Side-chain swaps in a nanobody against a DinB-like protein

The target, a DinB-like domain-containing protein from unclassified Chloroflexota: MRTDDLHYDEDTAFTLADDAATIAAIVRRTPDEQLRAVKIGDWTAKEVIGHIADLAEIFAERVRRCAAEDRPALPGADQDVLHAERDNNDADPMALSKRLQAAHAEIVQLLQRTRVGDRVGVHAERGPVTAGWLGAYQSRHAHEHVTELQPHFPPR

The starting nanobody: QVQLQESGGGLVQAGDSLRLSCTTSGSMLGFDDFGWFRQAPGEEREFGASIFGLYDTDYADSVKGRFTISRDNAKNTVYLQMNSLKAEDTAVYYCAADYYGFLVKRGEYSYWGQGTQVTVSS

This is the structural model for those sequences.
Amino acid sequence: MRTDDLHYDEDTAFTLADDAATIAAIVRRTPDEQLRAVKIGDWTAKEVIGHIADLAEIFAERVRRCAAEDRPALPGADQDVLHAERDNNDADPMALSKRLQAAHAEIVQLLQRTRVGDRVGVHAERGPVTAGWLGAYQSRHAHEHVTELQPHFPPR
Amino acid sequence: QVQLQESGGGLVQAGDSLRLSCTTSGSMLGFDDFGWFRQAPGEEREFGASIFGLYDTDYADSVKGRFTISRDNAKNTVYLQMNSLKAEDTAVYYCAADYYGFLVKRGEYSYWGQGTQVTVSS
Repeated sequence: MRTDDLHYDEDTAFTLADDAATIAAIVRRTPDEQLRAVKIGDWTAKEVIGHIADLAEIFAERVRRCAAEDRPALPGADQDVLHAERDNNDADPMALSKRLQAAHAEIVQLLQRTRVGDRVGVHAERGPVTAGWLGAYQSRHAHEHVTELQPHFPPR
Repeated sequence: QVQLQESGGGLVQAGDSLRLSCTTSGSMLGFDDFGWFRQAPGEEREFGASIFGLYDTDYADSVKGRFTISRDNAKNTVYLQMNSLKAEDTAVYYCAADYYGFLVKRGEYSYWGQGTQVTVSS
């Protein structure tokens, strides 16, 4: 699906919640040493989980501002600063999972409100975007990573 | 401090194939978008191909059907498979990338490699 064609709907909302639940289940059942040892490309599984949580919080903030403000200016992230702050191997994995769940729950809660999905923010790099599009972007992002994680941590 | 490094360039004959590789110094999993661009002597750098996420590809008309971009997160590598090469494909080829969440427009990349020369002789 093309990035410009992303739409937020009930399937998107379900996927946000389901992916967070999948991560929570992985974290609950997997020793931290294994989360730090299993590699997906150059990242450990724990680094992937932390990356999902970091982006989830950024997108929850973007959606929240669109819901609360009229055409807010959404700043571009400093790519070097964001990249330097992503050393999640030292974090408590339960804390990472809770951050992800809270962020995805907030996106779902805000976007289930009538008219919020159509509210516009003006992103520094991309220009006008809707809150719904922002939620759908995070949904696709998180789901791609969960799809890569799951084969390493099958459910019992 | 992410670095992109192209490889696989060289001198080939018209009609030949060549595969370029681009590796990242950090994990490729953080990047949303990769692109290949090229610049012939005395010309502006032009778009060749891009991949967004895992599956969403786009190509310039001049290379569509001959070039294929692909992404292998496990090998930390993006490829450009170039088939049916022509003299007009002679250029320095650059890999470019941007991170998830920064939402830059397609074709406006924050990180660039140093380039690899491809020369196609008749």

The site is mostly helical, with ring-bearing side chains such as F59, W133 and Y137 among charged ones such as R62 and E144. Strand residues H123 and R126, the loop around W43 and the target's N-terminus also contribute.

All structures and binding changes here are computed, with none measured at the bench. Each candidate is compared with the reference, the best design so far. Swaps always belong to the nanobody, which is numbered sequentially rather than by an antibody scheme.

Problem: F52 in CDR2 rests against target T3. What does F52E do?

Solution: Predicted affinity rises sharply, and this candidate becomes the reference. Glutamate forms a salt bridge with target R2 and a hydrogen bond to the backbone of T3. The polar, positively charged N-terminus probably suits an acid better than a phenyl ring.

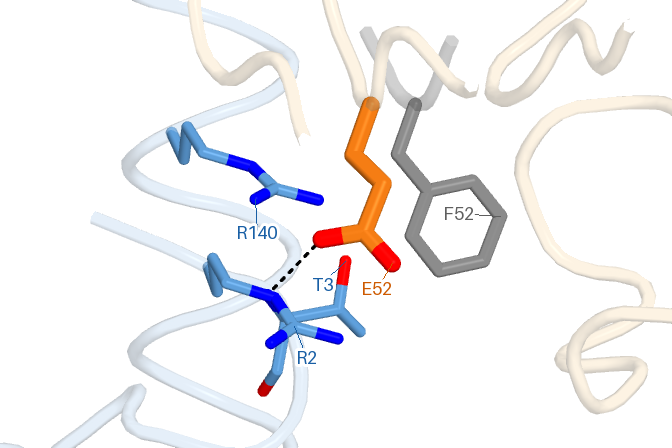
F52E near target R2, T3 and R140, with the old side chain gray, the new one orange and target residues blue. Dashes in these pictures mark polar contacts in a single prediction; the text counts only contacts that most of the models share.

Problem: L103 in CDR3 nestles among target F59, H123, R126, W133 and Y137, its backbone hydrogen-bonded to R126. How does L103P fare?

Solution: The swap is predicted to destabilize the complex severely and is dropped. No reliable binding arrangement emerges. Proline probably cannot fill this largely aromatic pocket, and it also constrains the loop.

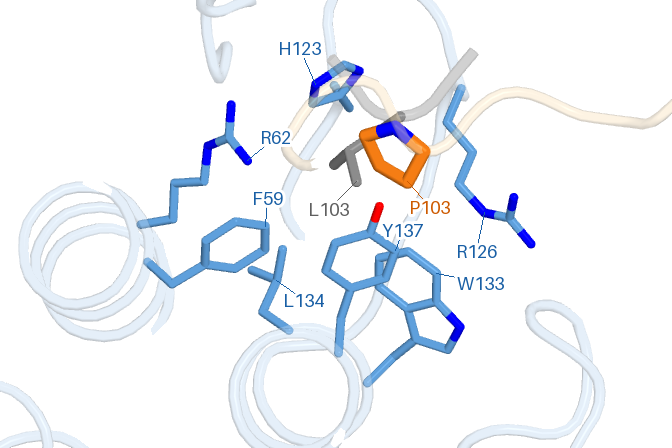
L103P with target F59, H123, R126, W133 and Y137.

Problem: L54 in CDR2 lies against target E144 and E148, with a backbone hydrogen bond to E144. What follows from L54N?

Solution: Predicted affinity hardly moves, so the reference stays. Asparagine keeps the E144 contacts and trades E148 for a hydrogen bond to the backbone of target M1. This polar spot appears not to need a hydrophobic side chain.

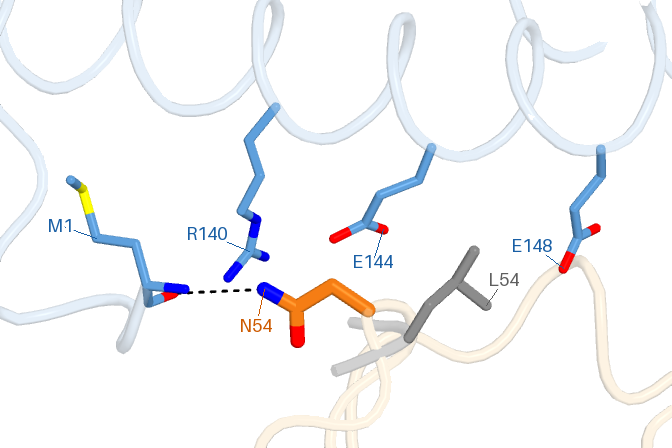
L54N with target M1, R140, E144 and E148.

Problem: G30 in CDR1 grazes target W43 and H51, and Y99 in CDR3 grazes Y137. What happens with G30V and Y99V?

Solution: Predicted affinity falls steeply, and neither is kept. V30 meets target W43 and V99 meets Q79, but nanobody Y100 loses its hydrogen bond to E144. Branched valines may distort the loops, though either swap could be responsible.

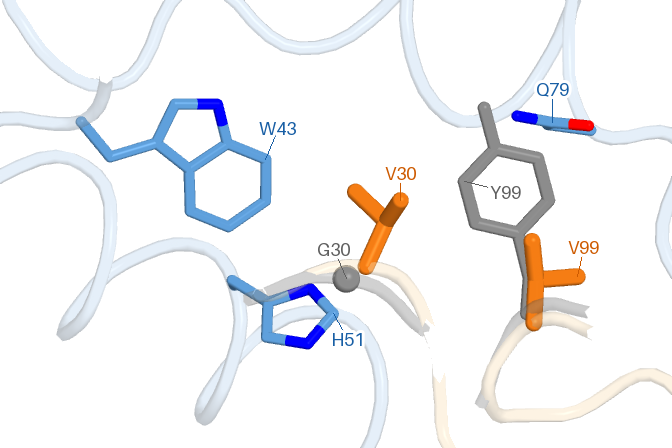
G30V and Y99V with target W43, H51 and Q79.

Problem: G30 skims target W43, L103 fills its pocket, and R106 in CDR3 sits near the like charge of target R2. What comes of G30N, L103T and R106N?

Solution: Together they are predicted to destabilize the complex greatly, and the reference stands. The nanobody's placement is too uncertain to read contacts. Small, polar threonine in the aromatic pocket is a plausible cause, but is not tested alone.

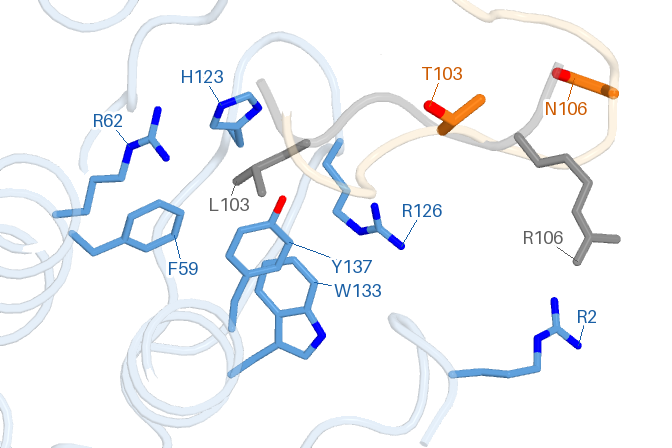
L103T and R106N, overlaid on the reference's pose, with target R2, F59, W133 and Y137.

Problem: G30 has only faint contact with target W43 and H51. What about G30R alone?

Solution: It is predicted to stabilize the complex and joins the reference. Arginine lies against W43, where its long chain and flat, charged tip may suit the indole ring. Valine also reached W43 in a discarded pair, so contact alone is no guarantee.

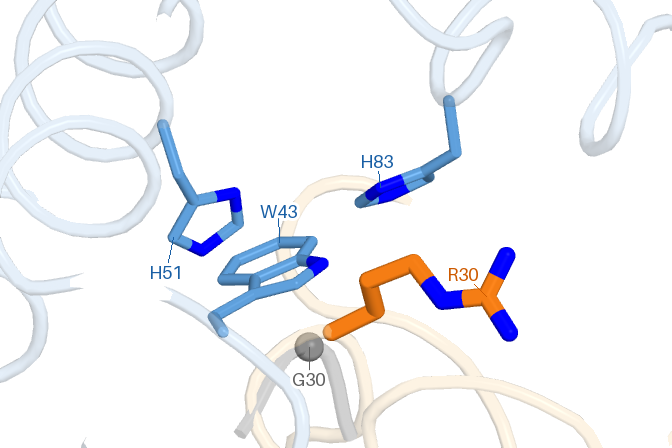
G30R with target W43, H51 and H83.

Problem: L54 touches target E144, L103 occupies the pocket, and S110 in CDR3 has no consistent partner. How do L54R, L103H and S110T perform?

Solution: Predicted affinity drops a long way, and all are discarded. R54 gains a salt bridge with target E148 and T110 stays unpartnered, while H103 merely brushes R126. The vacated pocket probably outweighs the new charge pair.

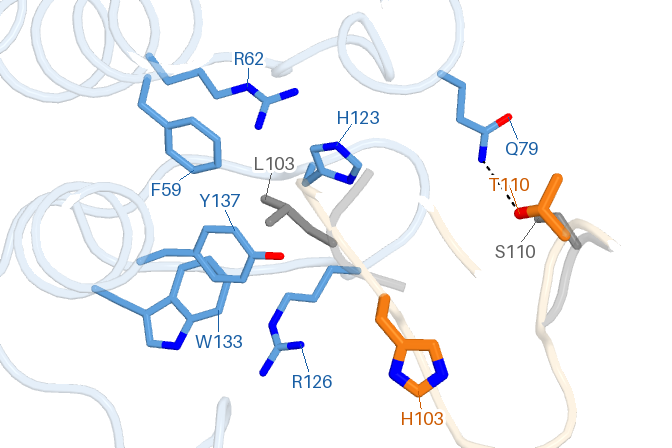
L103H and S110T with target F59, Q79, R126, W133 and Y137.

Problem: In CDR3, Y100 presses on target Y137 and H141 and hydrogen-bonds to E144, while V104 touches E125. What do Y100A and V104L bring?

Solution: Predicted affinity rises, and both enter the reference. A100 makes only light contact around target H51, L55 and H141. L104 keeps E125 and adds a backbone hydrogen bond to R126. Removing tyrosine may relieve crowding, but the credit cannot be divided.

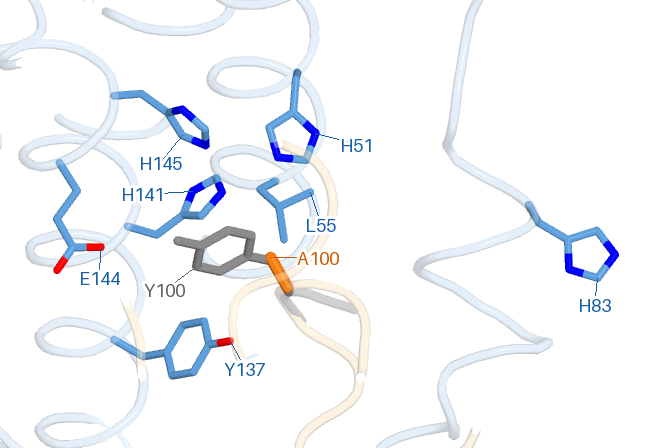
Y100A with target H51, L55, Y137, H141 and E144.

Problem: L103 still contacts target F59, H123, R126, W133 and Y137. What is the effect of L103A?

Solution: The model predicts a much less stable complex, so leucine stays. Alanine retains R126 and W133 but loses F59, H123 and Y137. Since alanine lacks proline's backbone constraints, this suggests that filling the pocket matters in itself.

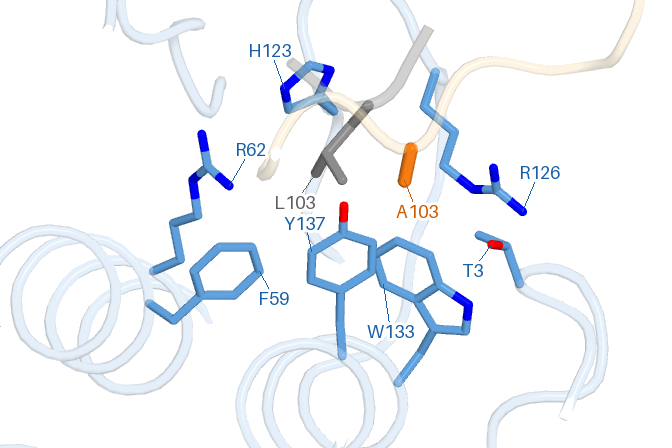
L103A with target F59, H123, R126, W133 and Y137.

Problem: L29 in CDR1 tucks against target I40, W43 and H145. How does L29Y compare?

Solution: Predicted affinity falls heavily, and the reference is unchanged. Tyrosine keeps those neighbors, reaches V48 and forms hydrogen bonds with E148 and, through its backbone, H51. These contacts do not explain the loss, though the ring may be too bulky.

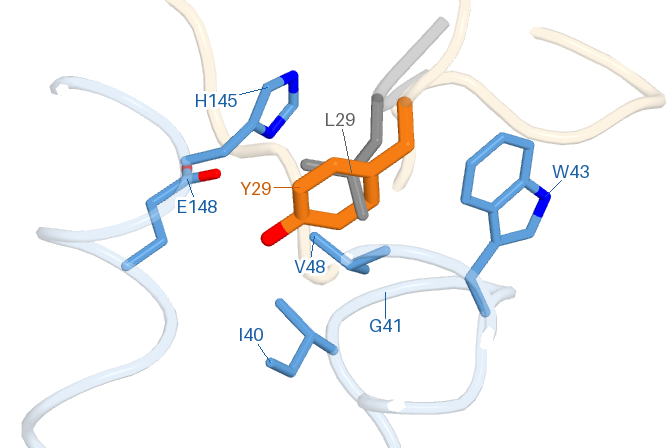
L29Y with target I40, W43, V48, H145 and E148.

Problem: L104 touches target E125, and its backbone bonds to R126. What does L104P change?

Solution: Predicted stability is about level, and leucine is retained. Proline only skims both residues, so leucine's contacts here seem to count for little, unlike those of neighboring L103.

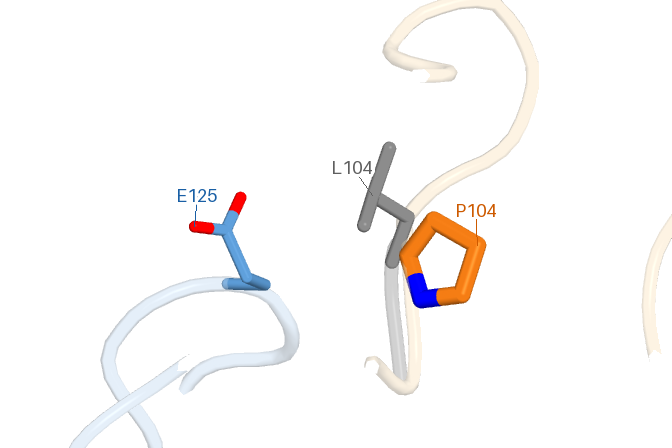
L104P beside target E125.

Problem: In CDR3, D98 and S110 lack lasting partners, while F102 rests on target A77, V81 and L82. What results from D98N, F102S and S110K?

Solution: The set is predicted to stabilize the complex and is carried forward. N98 hydrogen-bonds to target Q79, S102 and K110 lean on it, and K110 forms a salt bridge with D78. A more polar, more positive loop plausibly suits this acidic stretch, although no swap is isolated.

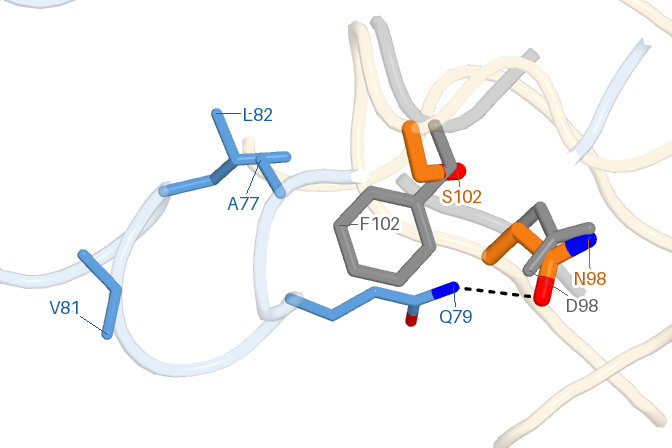
F102S and D98N with target A77, Q79, V81 and L82.

Problem: S27 in CDR1 touches target D42 and W43, and A100 touches L55. Where do S27D and A100V lead?

Solution: Predicted affinity is far lower, and both are left behind. D27 keeps W43 but loses D42, perhaps through charge repulsion. V100 adds contact with target Y137 and H141, yet may crowd them. Either could be the cause.

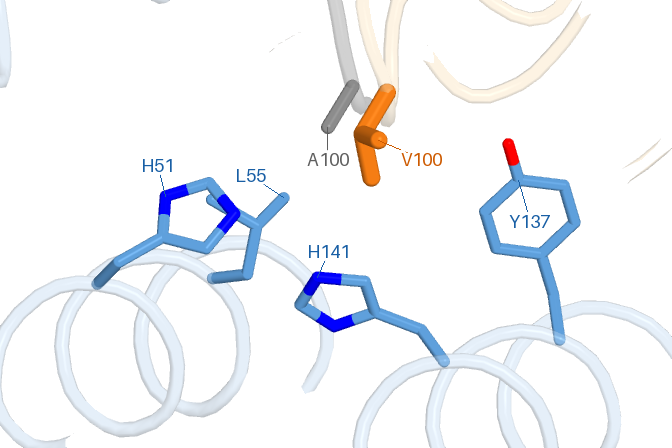
A100V with target H51, L55, Y137 and H141.

Problem: T57 in CDR2 just brushes target R2. What does T57D do?

Solution: Predicted affinity is essentially unchanged, and the reference holds. D57 bonds to R2 through its backbone but forms no salt bridge, so the added charge seems to go unused.

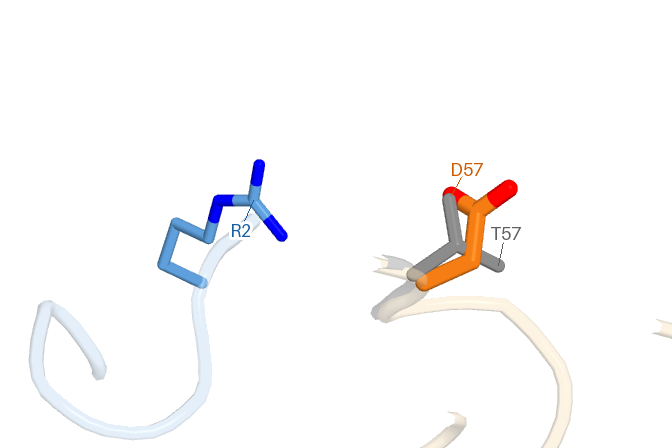
T57D beside target R2.

Problem: D32 in CDR1 hydrogen-bonds to target Y137, while L104 and K105 in CDR3 touch E125 and R126 respectively. What about D32L, L104H and K105S?

Solution: They are predicted to destabilize the complex strongly and are dropped. L32 has no stable partner, H104 makes only glancing contact, and S105 bonds to the backbone of target E125. The nanobody shifts, pulling its L29 off target I40 and W43. The lost Y137 bond may contribute.

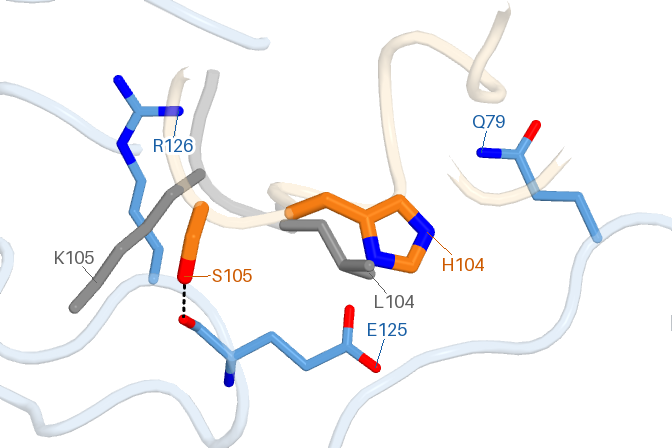
L104H and K105S with target Q79, E125 and R126.

Problem: A100 sits against target L55, and S102 against Q79. How do A100F and S102F fare?

Solution: Predicted affinity falls, so the reference remains. F100 meets target Y137 and H141, and F102 meets A77, replacing the earlier contacts. Both positions lost rings in previous gains, which suggests that at least one does better small.

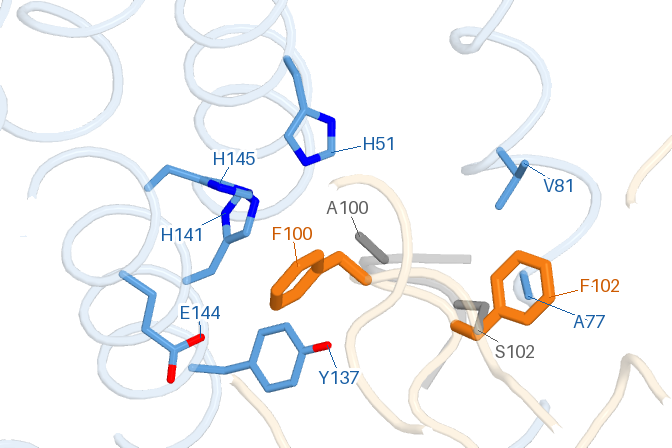
A100F and S102F with target A77, V81, Y137 and H141.

Problem: S27 touches target D42 and W43, the backbone of G101 in CDR3 bonds to R62, and L104 touches E125. What follows from S27F, G101I and L104T?

Solution: A large fall in affinity is predicted, and none is kept. F27 and T104 scarcely reach the target. I101 keeps the R62 bond and meets L55, I58 and A77, but nanobody Y99 loses its contact with H83 and its bond to Q79. Bulk in place of glycine may displace the loop, though the swaps are not separated.

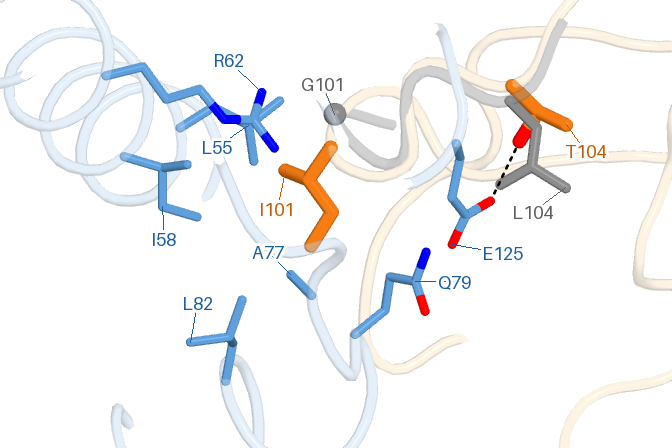
G101I and L104T with target L55, I58, R62, A77 and E125.

The best design carries G30R, F52E, D98N, Y100A, F102S, V104L and S110K. Its interface is modelled with confidence, and its predicted affinity is far above that of the start.

The final sequence: QVQLQESGGGLVQAGDSLRLSCTTSGSMLRFDDFGWFRQAPGEEREFGASIEGLYDTDYADSVKGRFTISRDNAKNTVYLQMNSLKAEDTAVYYCAANYAGSLLKRGEYKYWGQGTQVTVSS

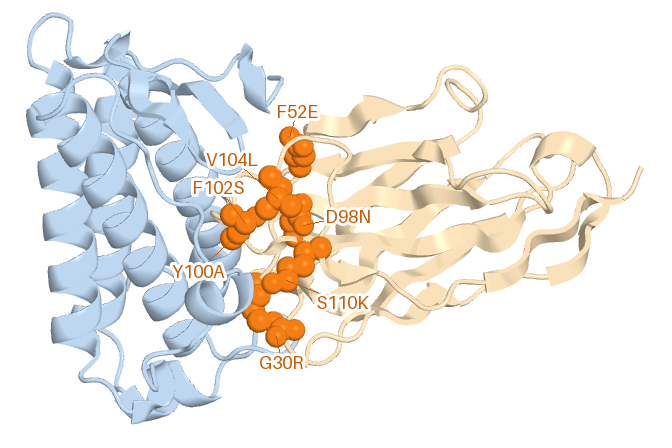
The final complex, with the target pale blue, the nanobody pale orange and side chains that differ from the start as orange spheres.

Against this target, the predictions most clearly favor leucine at nanobody position 103, filling the pocket around target F59, W133 and Y137, and leucine over tyrosine at 29. They also favor glutamate at 52 by the target's N-terminus and arginine at 30 against W43. Grouped swaps give weaker support to small residues at 100 to 102, N98 and K110 facing target Q79 and D78, and D32 bonded to Y137. Positions 54, 57 and 104 each tolerate the swap tested there alone. The changes to avoid, by these predictions, are shrinking L103 or making it polar, adding bulk at 29 or 100 to 102, and placing an acid beside target D42, although the case against the acid and against bulk in CDR3 rests on combined swaps.